Interviewer: The target is a histidine kinase from Sulfitobacter, possibly just one domain: MIDWLKINSLRDEIGKDDFPEVVEIFIEEVAEMISGLPPKGSRDTLGADLHALKGSALNLGFADFANLCQIGETRAANGDAAGIELEPILKCYEESKNAFLSGLENGKLT

The starting antibody Fv, its heavy (HC) and light (LC) chains each numbered sequentially, is: VH: QVKLVESGGGVVQPGRSLRLSCEASGFIISQFSIHWVRQAPGKGLEWVAVITALFNRKYYADSVKGRFTISRDNSKNTVFMQMDSLRAEDTAVYYCHRFHFTDTTGTSYWGQGTLVTVSS VL: DIQMTQSPSTLSASVGDRVTITCRASQFIDDNLAWYQQKPGKAPKLLIYKASNLQSGVPSRFSGSGSETHFTLTISSLQPDDVATYYCQESFSRPRTFGQGTKVEIK

This is the structural model for those sequences.
Amino acid sequence: MIDWLKINSLRDEIGKDDFPEVVEIFIEEVAEMISGLPPKGSRDTLGADLHALKGSALNLGFADFANLCQIGETRAANGDAAGIELEPILKCYEESKNAFLSGLENGKLT
Amino acid sequence: QVKLVESGGGVVQPGRSLRLSCEASGFIISQFSIHWVRQAPGKGLEWVAVITALFNRKYYADSVKGRFTISRDNSKNTVFMQMDSLRAEDTAVYYCHRFHFTDTTGTSYWGQGTLVTVSS
Amino acid sequence: DIQMTQSPSTLSASVGDRVTITCRASQFIDDNLAWYQQKPGKAPKLLIYKASNLQSGVPSRFSGSGSETHFTLTISSLQPDDVATYYCQESFSRPRTFGQGTKVEIK
Repeated sequence: MIDWLKINSLRDEIGKDDFPEVVEIFIEEVAEMISGLPPKGSRDTLGADLHALKGSALNLGFADFANLCQIGETRAANGDAAGIELEPILKCYEESKNAFLSGLENGKLT
Repeated sequence: QVKLVESGGGVVQPGRSLRLSCEASGFIISQFSIHWVRQAPGKGLEWVAVITALFNRKYYADSVKGRFTISRDNSKNTVFMQMDSLRAEDTAVYYCHRFHFTDTTGTSYWGQGTLVTVSS
Repeated sequence: DIQMTQSPSTLSASVGDRVTITCRASQFIDDNLAWYQQKPGKAPKLLIYKASNLQSGVPSRFSGSGSETHFTLTISSLQPDDVATYYCQESFSRPRTFGQGTKVEIK
């Protein structure tokens, strides 16, 4: 679910002083992207939206969430954006976010 | 030390263009939302634009939509604002601003500002 | 867009007075309200974030309160160094709207 080695590497790149704020920004921007998905948003842009979410997920090591975004992106590319089931994708995001935040608090970073 | 330094201001005629720069030091600019805020002489603060960290979303005040374009060059650690079709009412000091407010985080960093004067 | 209305526009008080500035939002903004102090020729300085959190290095005579749509900044005992213009800003939506400002002067 969470690639903690990738998160450690990202923290080292960002710097320890800024990393907590950058994490908060990441969570807020992803939440805003998610809130703009259907039904509030259009399925016409859903493929591009899932592509953007996948990229961010891979950068933070949210491997399971990135995989579900990829599956949805592929369905949109095949002309089946209407058939994409968003509920499993959103549930996976929430589980990944909770595991990530819990792991930060429980000292999973070195 | 976190610093933001604006540049590119000057005196121009209406209808002309200017490009403002906001160079960051002490942090990686692409990891934070960067805002432009302006202040006309003797007037209050007016929010102008933002470029967001992760998804590079760009939002503009209605007064500048279609004329101003915010962008980022990560290799220069710099945010730009291209200002086209300038009007007299665009005369202001332009600040770049980085801020983030949560229950536990309160950060706010301003540049010194750069003056843009639009007059014939 | 959310409209932010400050009152008063100008305030004149004596050293040692308790000063209160109000900010009203046209819509619910929860506690997403910041207060800034600006002196002539300087960039603004953050005083309060999230309605009531005092920023590090800001004197304890400054405090903020309020939620939803009605907010106050209080200076418990006005000092000469507090002569400035004060702005509120909402961070709930885009644009991040500022109030029009309140100029505080010493009598």

Designer: All structures and binding effects here are computed, not measured, and may be mistaken.

Interviewer: After HC T102Y + HC T107I, does the antibody bind more or less avidly?

Designer: Far less avidly, the prediction says. HC T107 hydrogen-bonds to target E21, while HC T102 grazes target E24 and E28. Isoleucine cannot make that bond, but the candidate has no reliable pose, so the cause is uncertain. The starting design remains the baseline.

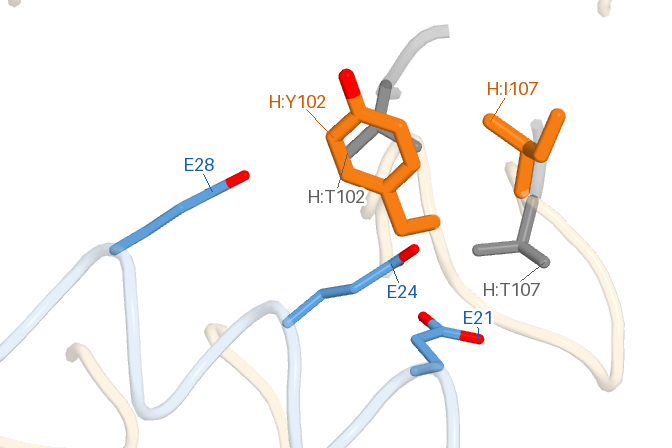
HC T102Y + HC T107I is overlaid on the baseline pose near target E21, E24 and E28, with old side chains gray, new ones orange and target residues blue. Here and below, any dashes link polar atoms that lie close in one sampled model; a bond that most other predictions lack is treated as absent in the text.

Interviewer: Weaker or stronger with HC L54G + LC R94N?

Designer: Much weaker, as modelled. HC L54 rests against target F26 and E29, and LC R94 forms a salt bridge with target E32. The changes remove a hydrophobic side chain and a positive charge. Either could matter, and no dependable pose emerges.

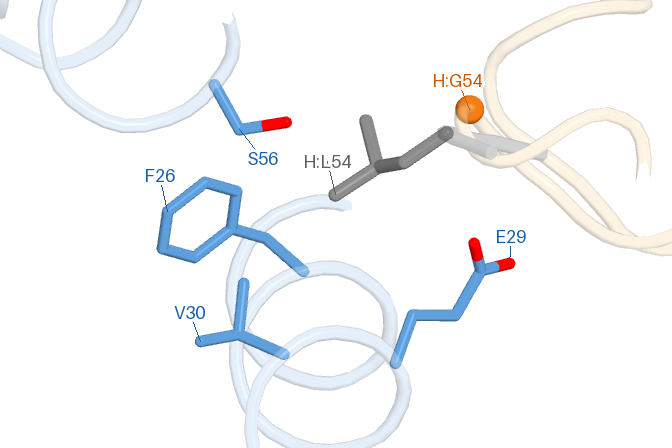
HC L54G is overlaid on the baseline pose beside target F26 and E29.

Interviewer: What is the net effect of HC F32I + HC L54Y?

Designer: A large predicted loss in binding. HC F32 lies across target D18, E21, V22 and I25. Isoleucine may cover that patch poorly, or tyrosine may crowd target F26, but the candidate's placement is too uncertain to tell.

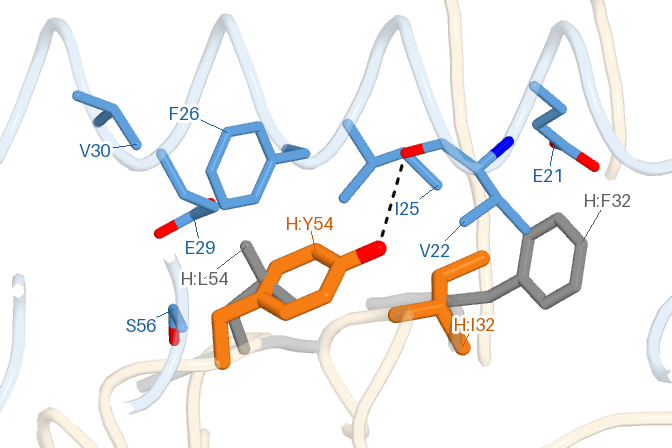
HC F32I + HC L54Y is shown with target V22, I25, F26 and E29.

Interviewer: Is HC S33Y + HC D103E tolerated without loss of affinity?

Designer: Yes, and predicted affinity even improves greatly. Where serine only brushes target E29, HC Y33 settles against target I25 and E29. HC position 103 makes no lasting contact either way, though neighboring HC T102 gains packing and a hydrogen bond with target E24. The ring plausibly fills a gap, but the changes share the credit, and both enter the baseline.

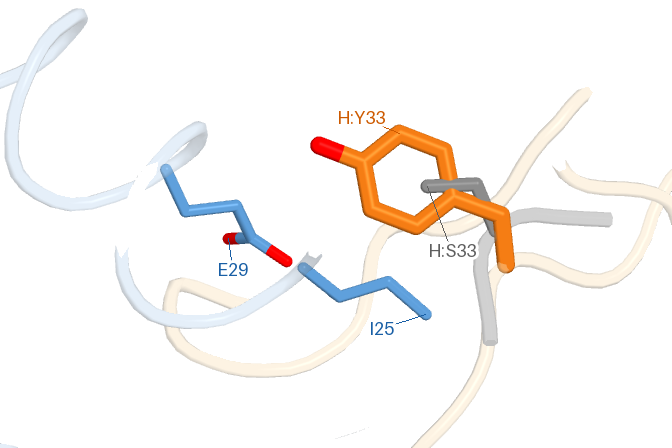
HC S33Y is shown with target I25 and E29.

Interviewer: Does HC Y33L + HC T52H make binding more or less avid?

Designer: Apparently neither; predicted binding is about unchanged. HC L33 only skims target I25 and E29, and HC F55 loses its backbone hydrogen bond to that glutamate. Perhaps in compensation, HC H52 presses against target E29 and HC R57 pairs with target E32. The baseline stays.

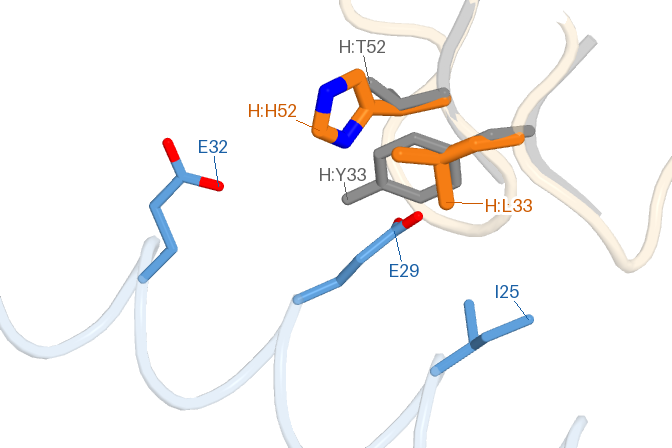
HC Y33L + HC T52H appears beside target I25, E29 and E32.

Interviewer: Is the candidate with HC F27Y + HC R98H weaker or stronger?

Designer: Far weaker, by prediction. HC R98 forms salt bridges with target D18 and E21, whereas histidine, usually neutral, only hydrogen-bonds to the latter. HC T102 also lets go of target E24. Either ring at HC position 27 scarcely reaches the target, so lost charge is the likelier cause.

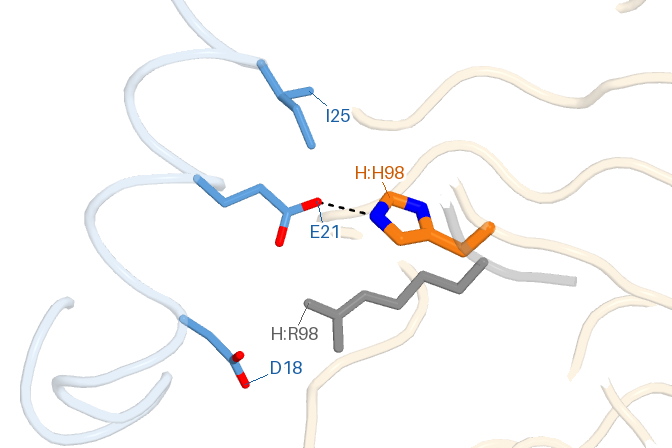
HC R98H appears beside target D18, E21 and I25.

Interviewer: What does HC L54A + HC H100L do to binding overall?

Designer: It brings a large computed loss. HC A54 keeps the backbone hydrogen bond to target E29 but gives up leucine's packing against target F26, E29 and S56. HC L100 still touches target E21 and I25 but loses target E24, to which it cannot donate histidine's hydrogen bond. Both losses may contribute.

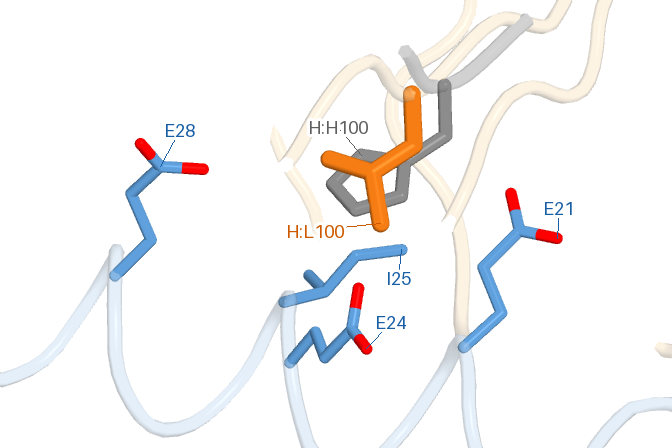
HC H100L is drawn with target E21, E24, I25 and E28.

Interviewer: Does affinity hold with HC Q31Y + HC T52Y?

Designer: Yes, and it is expected to improve. HC Y31 keeps glutamine's contacts with target I14 and V22, reaches target L10 and hydrogen-bonds to target E13. HC Y52 leans on target E29, which threonine hardly meets. HC Y33 and HC H100 gain hydrogen bonds to target E28, and HC R57 a salt bridge to target E32, although HC F32 and HC L54 shed some packing. Tyrosine's ring and hydroxyl seem suited to this mixed hydrophobic and acidic surface. Both changes join the baseline.

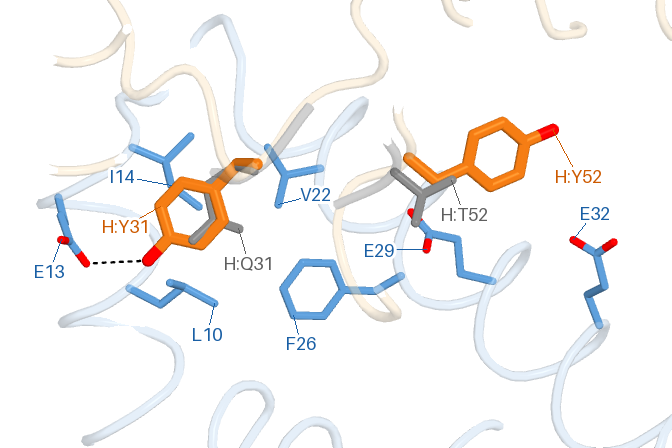
HC Q31Y + HC T52Y is drawn with target L10, E13, I14, V22 and E29.

Interviewer: After HC R57Q + HC F99R, is binding more or less avid?

Designer: Less avid, the prediction suggests. Neutral HC Q57 loses the salt bridge to target E32, while HC R99, like phenylalanine, only grazes target E21. Other contacts shift both ways, with HC H100 releasing target E24. A positive charge probably helps only where it reaches a partner.

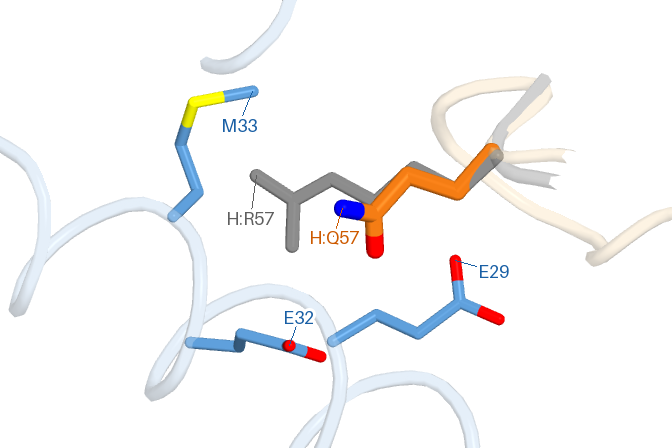
HC R57Q is shown near target E29, E32 and M33.

Interviewer: Weaker or stronger with HC I28V + HC H100D?

Designer: Much weaker in the prediction, with no trustworthy pose. In the baseline, HC I28 touches target E13, and HC H100 hydrogen-bonds to target E24 and E28. Aspartate would face those last glutamates with a like charge, so repulsion is plausible.

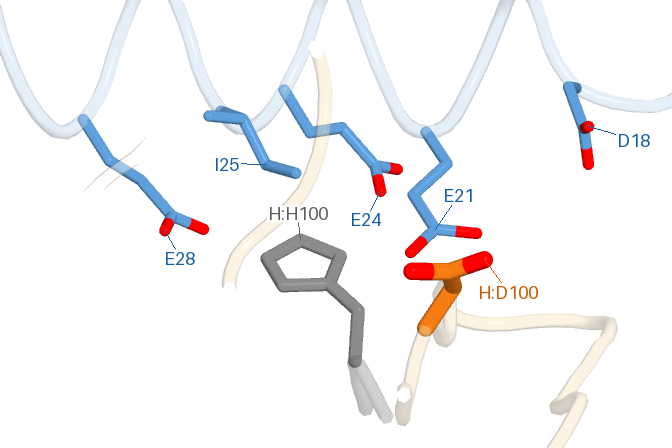
HC H100D is overlaid on the baseline pose near target E21, E24 and E28.

Interviewer: What is the net result of HC Y31F + HC H100E?

Designer: A large loss in modelled binding. Phenylalanine lacks the hydroxyl that HC Y31 offers target E13, and HC E100 would sit among the target's glutamates. Without a settled pose, both explanations remain inferences.

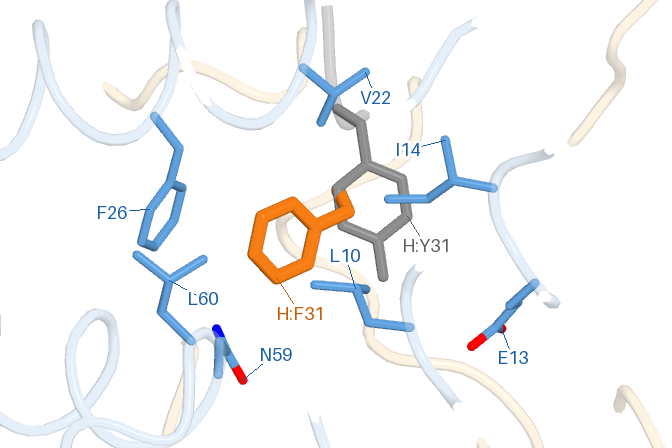
HC Y31F is shown near target L10, E13, I14 and V22.

Interviewer: Is HC A53K + HC F55L tolerated?

Designer: No, predicted affinity falls. HC K53 keeps alanine's backbone hydrogen bond to target E29 without adding a salt bridge. HC F55 spans target E29, V30, M33, A52, L53 and S56, while leucine reaches only target M33 and A52 and loses its own backbone bond. This largely hydrophobic patch seems to prefer the broad ring.

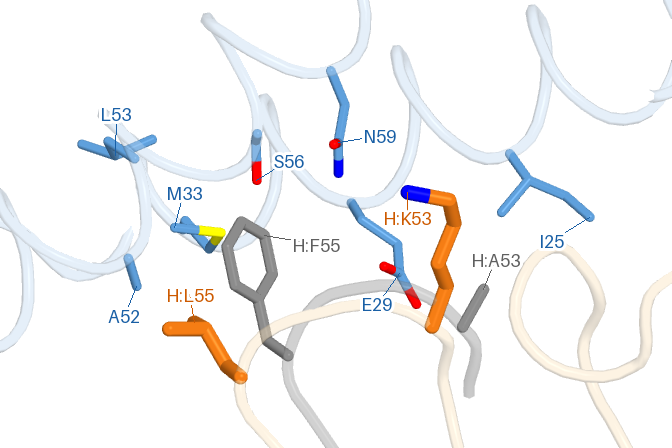
HC A53K + HC F55L appears with target E29, M33, A52, L53 and S56.

Interviewer: With HC F32T + HC T105M, does the antibody bind more or less avidly?

Designer: Far less avidly, as computed. The small HC T32 gives up the ring's contacts with target D18, E21 and V22. HC M105 lies against target P20 and E21 but loses threonine's hydrogen bond to target E24, and HC H100, HC T102 and HC T104 lose theirs too. Lost packing and a disrupted polar network could each be responsible.

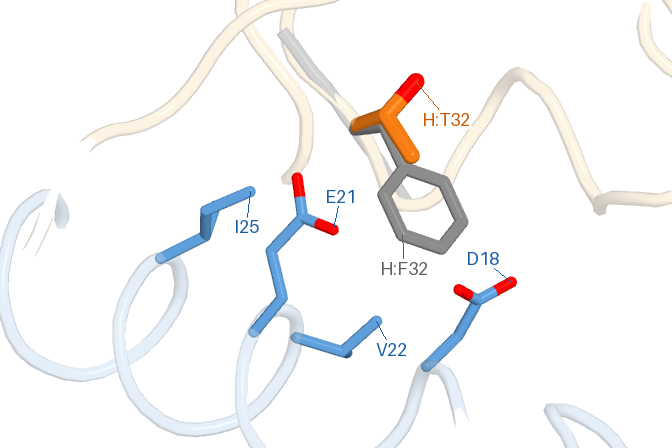
HC F32T appears with target D18, E21, V22 and I25.

Interviewer: Is binding weaker or stronger with HC A53S + HC L54D?

Designer: Weaker, by prediction. HC S53 adds a hydrogen bond to target E29, and HC Y52 gains one to target E32. But HC D54 abandons leucine's packing against target F26 and brings a negative charge close to target E29, which probably outweighs those gains.

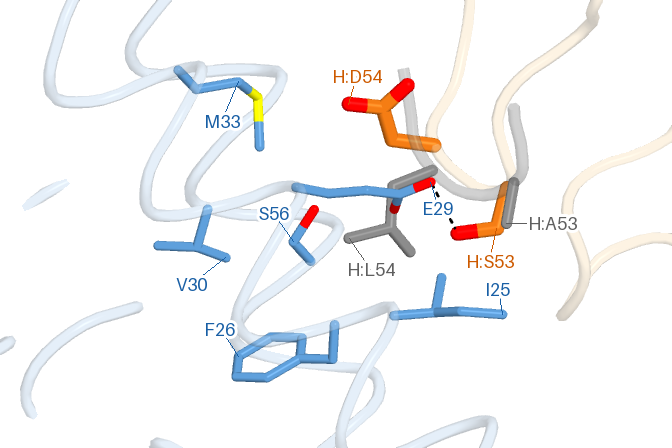
HC A53S + HC L54D is drawn beside target F26 and E29.

Interviewer: On balance, what comes of HC I28S + HC Y52D?

Designer: A net loss in predicted binding. HC S28 drops isoleucine's contact with target E13. HC D52 still touches target E29, but now sets acid against acid. A new hydrogen bond from HC R57 to that glutamate's backbone apparently cannot compensate.

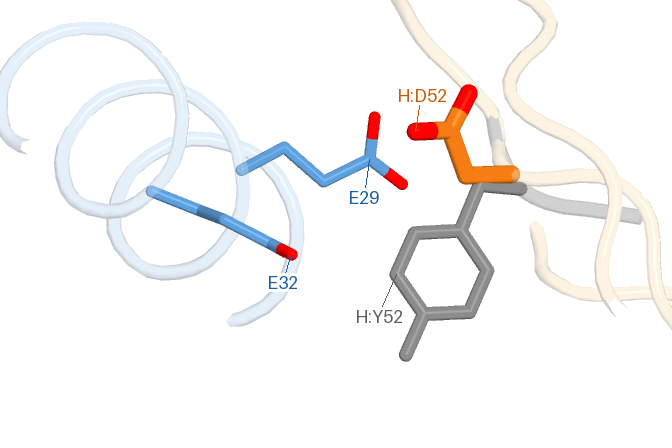
HC Y52D is drawn beside target E29 and E32.

Interviewer: Can the baseline take HC Y31S + HC Y33D without losing affinity?

Designer: No, computed affinity drops sharply. Of tyrosine's partners, HC S31 retains only target V22. HC D33 trades ring packing and the hydrogen bond to target E28 for a like charge near target E29. The salt bridge from HC R57 to target E32 also goes. Reduced coverage and repulsion probably combine.

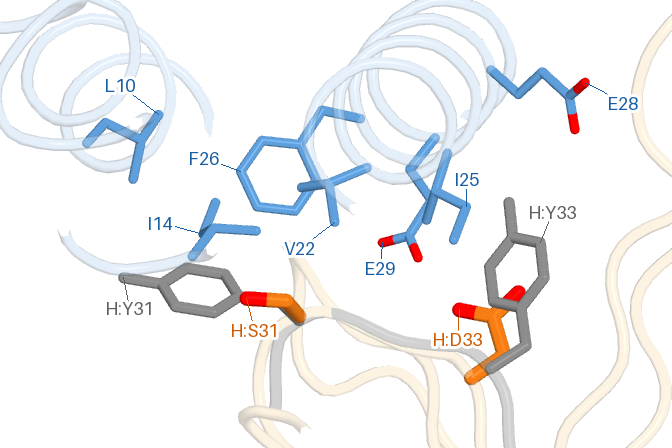
HC Y31S + HC Y33D is shown with target L10, I14, V22, E28 and E29.

Interviewer: More or less avid after HC L54V + HC F55K?

Designer: Less avid, according to the prediction. HC V54 preserves leucine's contacts and adds target S56. HC K55 keeps the backbone hydrogen bond to target E29, but its packing shrinks to target M33 and A52. That points to the missing ring again, without isolating it.

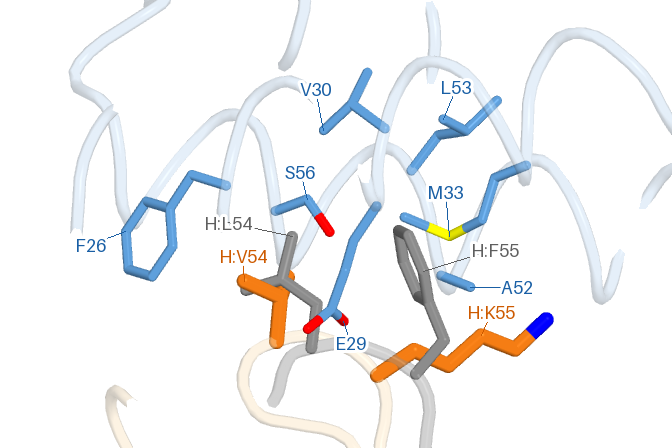
HC L54V + HC F55K is shown with target F26, E29, M33, A52 and S56.

Interviewer: Weaker or stronger with HC Y31E + LC F92V?

Designer: Far weaker, as predicted, and without a credible pose. LC F92 has no stable target contact, so suspicion falls on HC E31, which would put a negative charge beside target E13 and against the hydrophobic target L10, I14 and V22.

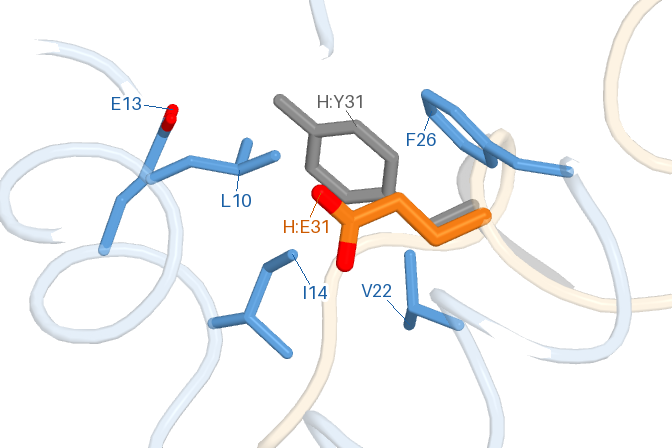
HC Y31E is overlaid on the baseline pose near target L10, E13, I14 and V22.

Interviewer: Which design comes out best overall?

Designer: The one carrying HC Q31Y + HC S33Y + HC T52Y + HC D103E, with a confidently modelled interface and far better predicted binding than the start: VH: QVKLVESGGGVVQPGRSLRLSCEASGFIISYFYIHWVRQAPGKGLEWVAVIYALFNRKYYADSVKGRFTISRDNSKNTVFMQMDSLRAEDTAVYYCHRFHFTETTGTSYWGQGTLVTVSS VL: DIQMTQSPSTLSASVGDRVTITCRASQFIDDNLAWYQQKPGKAPKLLIYKASNLQSGVPSRFSGSGSETHFTLTISSLQPDDVATYYCQESFSRPRTFGQGTKVEIK

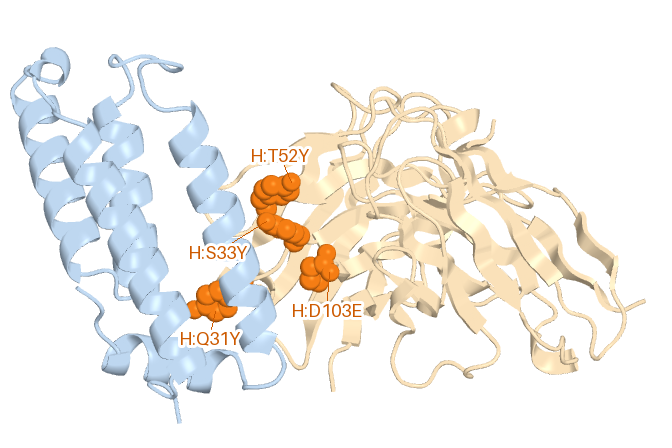
The whole final complex shows the target in pale blue, the antibody in pale orange and the changed side chains as orange spheres.

Interviewer: What does this target want from a binder?

Designer: The predictions favor broad side chains over its helices' hydrophobic patches, with hydrogen-bond donors and positive charges facing its acids. Because the changes come in pairs, individual preferences are inferred.

For packing, that means tyrosine at HC 31, phenylalanine at HC 32 and HC 55, and an aliphatic residue such as leucine at HC 54, where the loop's backbone grips target E29. Tyrosines also suit HC 33 and HC 52, though leucine with histidine there roughly matches tyrosine with threonine.

For the acids, the predictions favor arginine at HC 98 facing target D18 and E21, and at HC 57 and LC 94 facing target E32. Histidine at HC 100 and threonines at HC 102, 104, 105 and 107 together supply hydrogen bonds to target E21, E24 and E28.

They disfavor shrinking the main packing residues, removing those arginines or donors, and placing acids at HC 31, 33, 52, 54 or 100, where the target's glutamates lie close.